# Mutating a minibinder against a DUF4440 domain-containing protein

The surface at issue on this DUF4440 domain-containing protein combines a helical stretch, a few strand residues and several loops. Aliphatic and aromatic side chains share it with prolines, glycines and charged groups. Every structure here is computed, and every verdict on binding is a prediction drawn from a modelled interface, not a measurement.

Target sequence: MGQSAPGRFRHHRSQQRRGLMTRERREQEIRALIDDWTDAICNGDIKRVLENRTDDIVLYDVPEPLQSTGIKAYEATWSLFFDHNPAGPNRFCFRDIQIVAGEDVAYAFGRLVIGGGDAHCRLTLGLRRVNGEWKVTHEHHSMPIKLG

Starting binder, 94 residues: MSEEQKKYLKKINKKKKRIKKLMKAVKKNKKLSKDIKKKAISTLRRMMKELEEYEKEVNSSGGDFSEDFDGKFNYFMWYATKAILYIEKIVKKN

Backbone model:
């Protein structure tokens, strides 16, 4: 005994739900990567901070130089950061995150809070899927300039 | 003056001295291009100005500093150190 009308309706909804879950799965994977990264920063765990970054990552940061290229330069920036900014709970928060995820390329952006209080920096991440895993290939930190 | 105010001011004054020394080294360097010198001095002057603004804020405080202030201050000090190291490397290379 077949369910002709409910089966056709279920099949159509299943295809639509499968597409939505795939996009939701991609976004959830990226959110998990970001959450792990911010947790690593709060714990001062430089090895975990470097996870899921590509060897050729390009960093645009607020201070000089104009850019830092490669995982070694990226690591050195974080080592210097922790020399000045003690790790601790809520010392680094990435908030209001928006994710636009394609199959193999994605970007995420939001606001950063460093040291507590209100957000005072912006962050954009560029990601690629490498061997089935999301990896950050570009990281851009910015702040508005002060007028006055 | 509170002990916390003294702590911030010590860090500020140390950084100001380092920046002043580096500005002299940039100006004296005969191998750096005019354009590179101009950009380096401009960067160091901006940092000096921000340090002066932090100094005013620390001096006018009641000695209590929020996590927001501490976070912004520490972030700036990191930012200043990174730029100083970069400029020092340029001067040393030439």
């Amino acid at each position: 005994m077949g369910q002709s009308a409910p089966g056709r309706f279920r099949h159509h909804r299943s295809q639509q739900r499968r597409g939505l879950m795939t996009r939701e799965r991609r976004e959830q994977e990226i959110r998990a990567l970001i959450d792990d990264w911010t947790d690593a920063i709060c714990n001062g765990d430089i090895k975990r901070v470097l996870e899921n970054r590509t060897d050729d990552i390009v960093l645009y940061d607020v201070p000089e130089p104009l850019q830092s290229t490669g995982i070694k330069a990226y690591e050195a920036t974080w080592s210097l950061f922790f020399d000045h900014n003690p790790a601790g709970p809520n010392r680094f928060c990435f908030r209001d995150i928006q994710i636009v995820a394609g199959e193999d390329v994605a970007y995420a952006f939001g606001r950063l809070v460093i040291g507590g209080g209100d957000a005072h920096c912006r962050l954009t991440l560029g990601l690629r899927r490498v061997n089935g895993e999301w990896k950050v290939t570009h990281e851009h930190h910015s702040m508005p300039i002060k007028l006055g | 003056m509170s002990e916390e105010q003294k702590k911030y001011l010590k860090k500020i004054n140390k950084k100001k001295k380092r920046i002043k020394k580096l500005m002299k080294a940039v100006k004296k360097n005969k191998k750096l291009s005019k354009d590179i010198k101009k950009k380096a001095i401009s960067t160091l002057r901006r940092m000096m100005k921000e340090l002066e603004e932090y100094e005013k804020e620390v001096n006018s405080s009641g000695g209590d500093f929020s996590e927001d202030f501490d976070g912004k201050f520490n972030y700036f000090m990191w930012y200043a150190t990174k730029a100083i190291l970069y400029i020092e490397k340029i001067v040393k290379k030439n």

Each mutant is made from the incumbent, the best design so far, beginning with a binder that has no reliable placement on the target. Mutations lie in the binder's third helix unless otherwise noted.

## G71→V, K72→Q and K82→Y

None of the three original residues has a defined partner. Replacing them is predicted to impair binding, and the starting design stays. The mutant also lacks a reliable placement, so contacts cannot explain the difference.

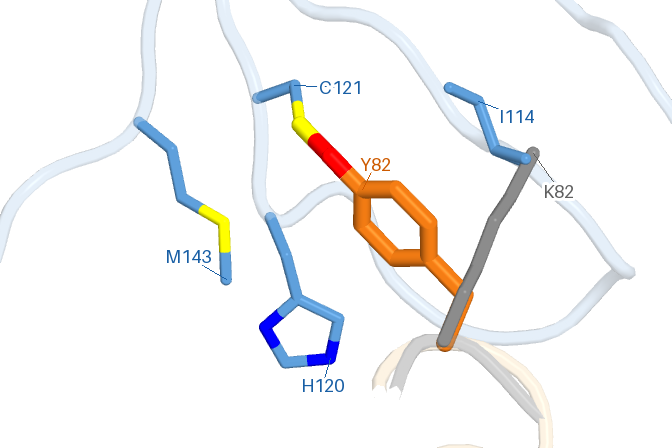
K82→Y near target I114, H120, C121 and M143, with the old binder overlaid on the new pose (old side chain gray, new orange, target residues blue). These views use one predicted model apiece and draw its polar contacts as dashes; some don't hold up in repeat predictions, and the text doesn't count them.

## W78→F

Binder W78 likewise has no assignable contacts. Phenylalanine is predicted to improve binding greatly, and this mutant becomes the incumbent. The binder now has a defined position, with F78 against target T77, L80, F81 and H84. The smaller ring probably fits this largely nonpolar helical patch better than the bulky indole.

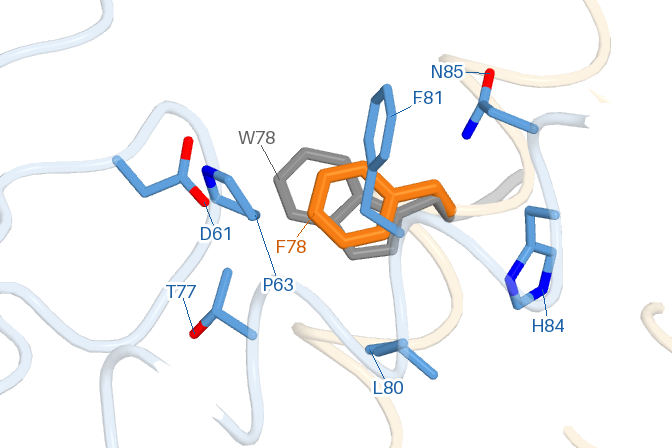
W78→F beside target T77, L80, F81 and H84.

## K72→H

Binder K72 rests against target H120. Predicted binding is essentially unchanged with histidine, and the incumbent stays. H72 still meets H120, although binder D68 loses its hydrogen bond to the backbone of target D118. Either side chain seems adequate for this contact.

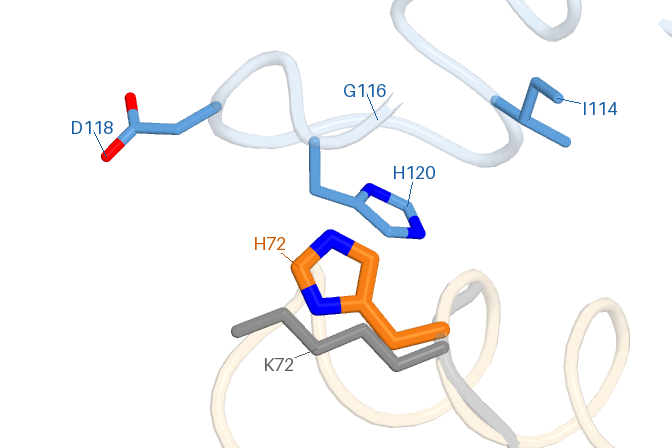
K72→H beside target I114, G116, D118 and H120.

## D68→E, T81→S and A83→Y

Binder D68 contacts target G117 and bonds to the D118 backbone. T81 meets target L80 and hydrogen-bonds to H84, while A83 grazes target P63 and E64. The mutations are predicted to impair binding severely and are dropped.

S81 preserves the threonine's contacts, Y83 leans on target P63 and E64, and binder N74 gains target H84. However, E68 only brushes target G115, and binder T43 loses a hydrogen bond to target E64. Glutamate may be too long for the backbone bond, though its effect is not isolated.

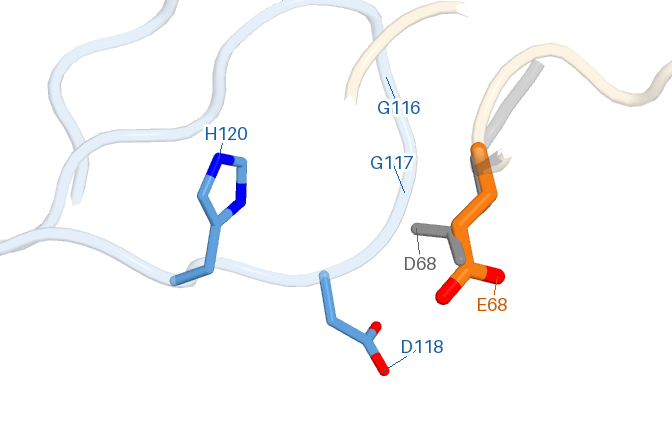
D68→E beside target G116, G117, D118 and H120.

## D68→G, F78→S and A83→S

Binder D68 holds the target's glycine-rich loop, F78 covers the helical patch, and A83 skims target P63 and E64. This combination is predicted to impair binding, so the incumbent stands. G68 and S83 make only glancing contacts. S78 meets target H84 and hydrogen-bonds to N85, but gives up T77, L80 and F81. The lost ring and loop bond plausibly outweigh the new polar contact.

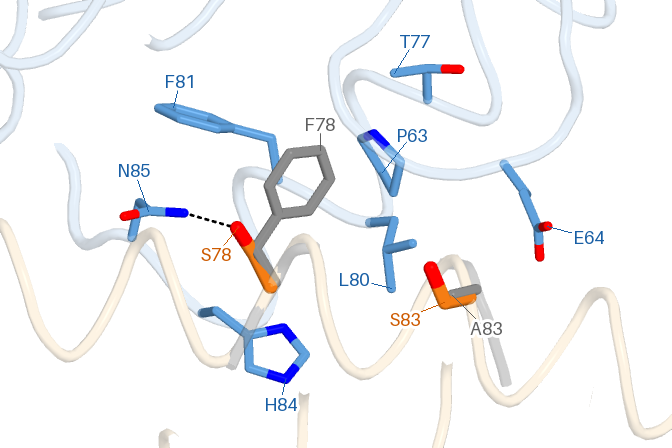
F78→S and A83→S among target P63, E64, L80, H84 and N85.

## Y86→H

Binder Y86 lies against target E64 and P65. Histidine leaves predicted binding about level and is not adopted. It keeps both partners, while binder Y79 gains target V62. Either ring apparently serves along this loop.

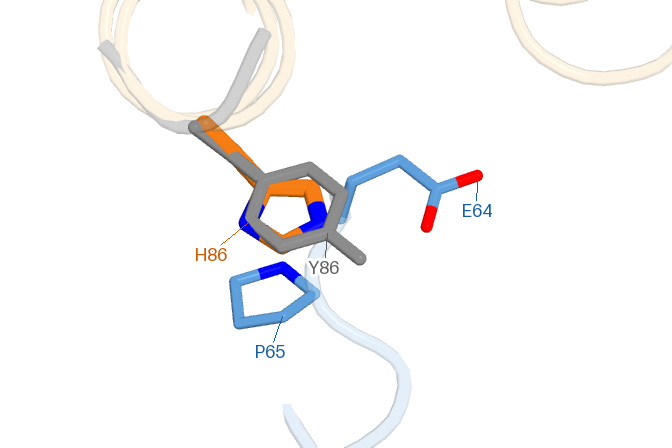
Y86→H beside target E64 and P65.

## K72→D, K82→D and A83→I

Binder K72 touches target H120, and A83 grazes target P63 and E64. K82 forms a salt bridge with target D61, hydrogen-bonds to T77 and lies along P63 and L80. The mutations are predicted to impair binding greatly and are discarded. No dependable placement remains. A carboxylate at position 82 would probably repel target D61, but the other changes may contribute.

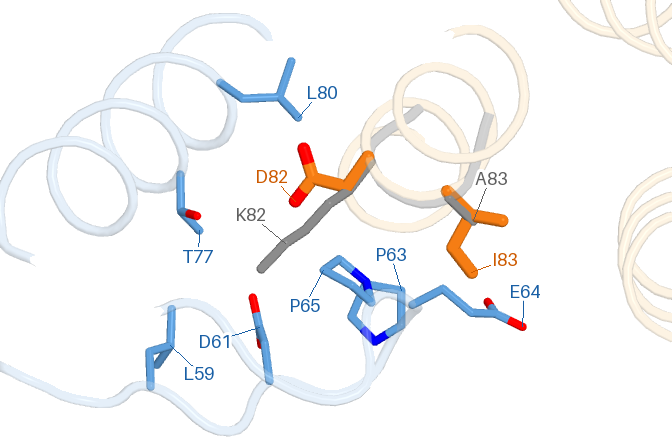
K82→D and A83→I overlaid on the earlier pose, near target D61, P63, E64, T77 and L80.

## D68→S, Y75→W and L85→Y

Binder D68 bonds to the target D118 backbone, Y75 nestles among target F81, I114, C121 and M143, and L85 meets target L80. Changing all three is predicted to impair binding sharply, leaving the incumbent in place. The mutant cannot be positioned with confidence. Larger side chains may crowd two nonpolar contacts just as the loop loses its aspartate partner.

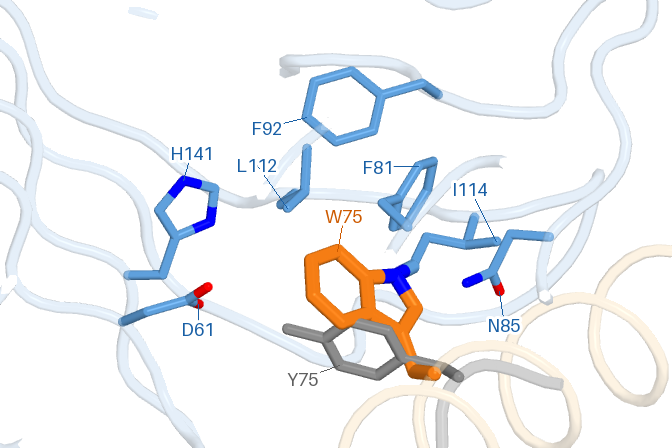
Y75→W near target D61, F81, N85 and I114.

## N74→H, A83→K and Y86→L

Binder N74 brushes target H84, N85, P86 and R91. A83 skims target P63 and E64, and Y86 rests on E64 and P65. These mutations are predicted to impair binding heavily and are not kept. The complex becomes ill-defined, and the mostly light original contacts do not explain why.

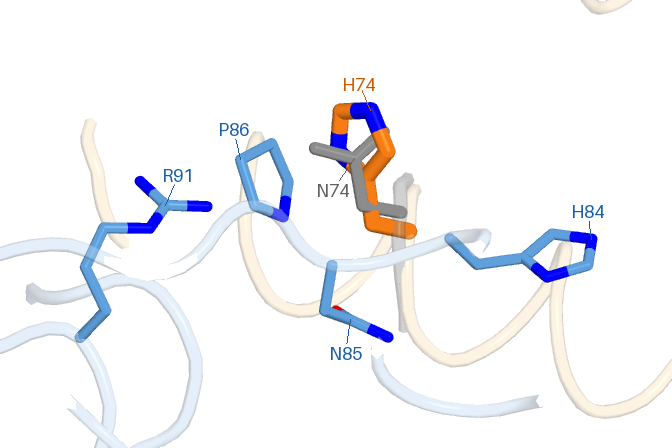
N74→H near target H84, N85, P86 and R91.

## G71→V, F78→Q and L85→V

Binder G71 just reaches target N85, I114 and G115, while F78 covers the helical patch and L85 adjoins target L80. The set is predicted to impair binding greatly, and the incumbent remains. No trustworthy pose emerges. Polar glutamine may be a poor substitute for the ring, and valine may need more room than position 71 offers.

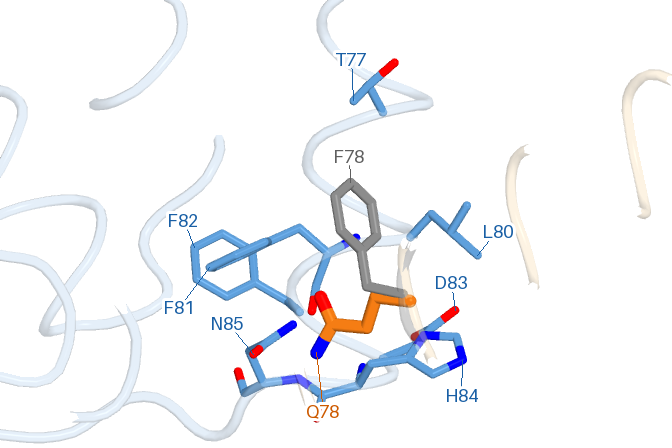
F78→Q overlaid on the earlier pose, near target T77, L80, F81 and H84.

## E67→F, F78→L and A83→K

Binder E67 grazes target G115, F78 occupies the helical patch, and A83 lightly meets target P63 and E64. Together the mutations are predicted to impair binding severely and are set aside. The binder's position becomes uncertain. Leucine is nonpolar but may not reproduce a flat ring's fit, although either accompanying mutation could be responsible.

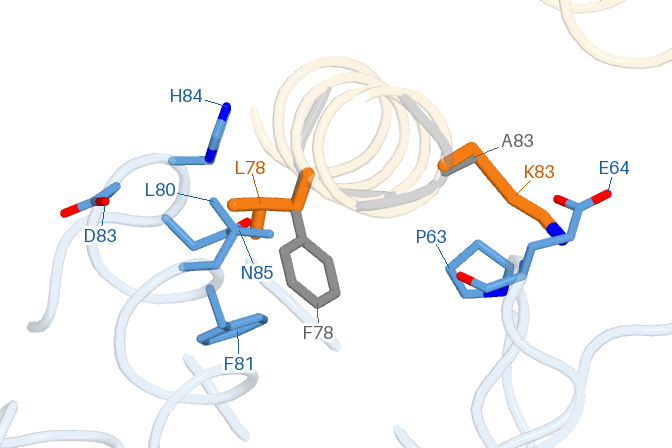
F78→L and A83→K overlaid on the earlier pose, near target P63, E64, L80, F81 and H84.

## Y75→T, Y79→W and K82→Y

Binder Y75 sits in the nonpolar cluster around target I114, Y79 touches target P63, and K82 pairs with target D61. Their replacement is predicted to impair binding greatly, so the incumbent holds. The mutant has no dependable pose. Likely costs include reduced packing at position 75 and the loss of the salt bridge.

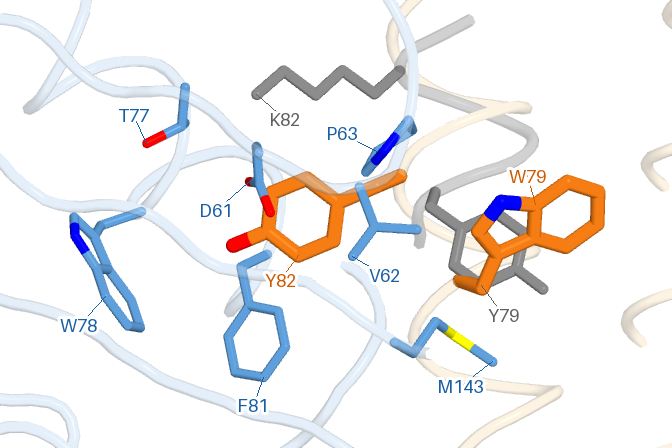
K82→Y and Y79→W near target D61, V62, P63, T77 and M143.

## R46→E, N74→D and Y86→F

Binder R46, in the second helix, has no consistent target partner. N74 skims target H84, N85, P86 and R91, and Y86 meets target E64 and P65. The mutations are predicted to impair binding sharply and are dropped. No reliable pose survives to reveal a cause, though a shift toward negative charge might disfavor a surface bearing several carboxylates.

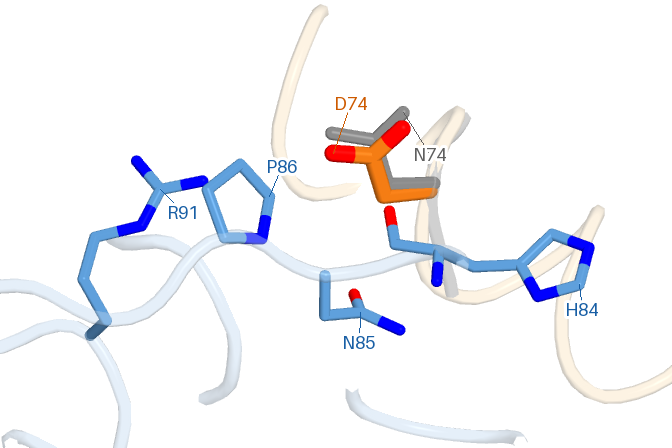
N74→D overlaid on the earlier pose, near target H84, N85, P86 and R91.

## K39→H, T81→S and A83→Y

Binder K39, in the second helix, makes no lasting target contact. T81 engages target L80 and H84, and A83 grazes target P63 and E64. The combination is predicted to improve binding, giving a new incumbent.

H39 hydrogen-bonds to target E64, Y83 rests against that same glutamate, and S81 retains the threonine's contacts. Binder T43 loses its bond to E64, but Y79 gains one to target D61, and binder N74 and Y75 pick up target H84 and H120, respectively. T81→S and A83→Y fared poorly alongside D68→E, which suggests that keeping D68, adding H39, or both make the difference.

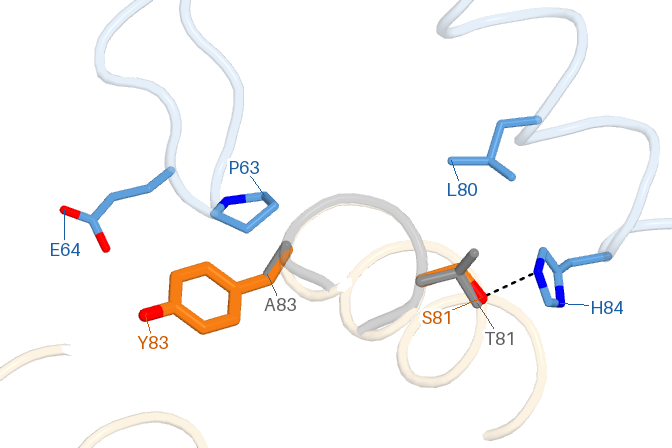
T81→S and A83→Y beside target P63, E64, L80 and H84.

## F78→Y, Y79→N and Y86→H

Binder F78 covers the helical patch. Y79 hydrogen-bonds to target D61 and contacts V62, P63 and M143, while Y86 lies on target E64 and P65. These mutations are predicted to improve binding, and all are kept.

Y78 preserves the ring's contacts and takes over the hydrogen bond to target D61. N79 retains target V62 and P63, and H86 keeps both loop partners. Binder M77 gains target H84 as K72 leaves target H120. Since Y86→H alone made little difference earlier, the gain probably comes from positions 78 and 79.

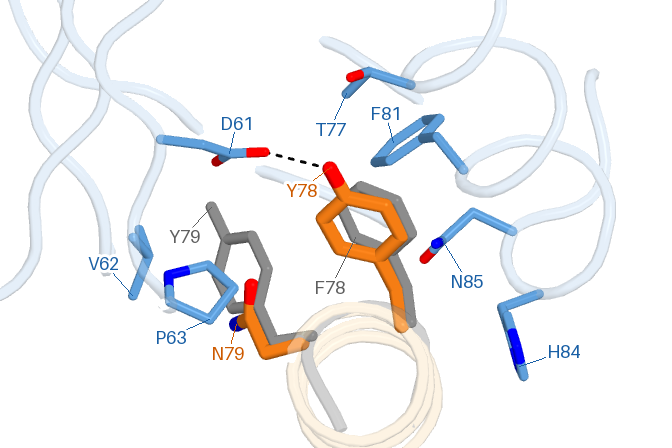
F78→Y and Y79→N among target D61, V62, P63, T77, F81 and H84.

## The resulting design

The last mutant is the best overall, with far better predicted binding than the start. It carries K39→H, W78→Y (by way of F), Y79→N, T81→S, A83→Y and Y86→H.

Final sequence: MSEEQKKYLKKINKKKKRIKKLMKAVKKNKKLSKDIKKHAISTLRRMMKELEEYEKEVNSSGGDFSEDFDGKFNYFMYNASKYILHIEKIVKKN

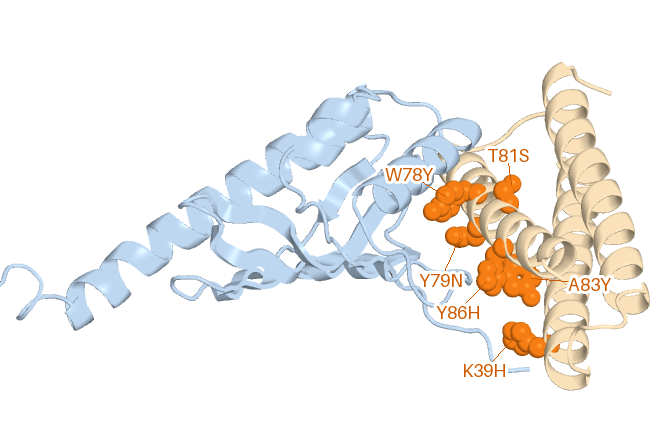
The final complex, with the target pale blue, the binder pale orange and side chains that differ from the start as orange spheres.

## What the target wants

The predictions favor an interface carried by the binder's third helix. Position 78 suits phenylalanine or tyrosine against target T77, L80, F81 and H84, with tyrosine also reaching D61. Binder Y75 and L85 supply nonpolar packing. Polar anchors surround them: K82 pairs with target D61, D70 with target R91, D68 with the target D118 backbone, and a small hydroxyl side chain at 81 with target H84. Rings at binder positions 83 and 86, joined by H39 from the second helix, engage target E64.

The predictions disfavor tryptophan at binder position 78. They also argue against nonaromatic residues there and against replacing D68, Y75, K82 or L85, although those cautions rest on mutants with several simultaneous changes.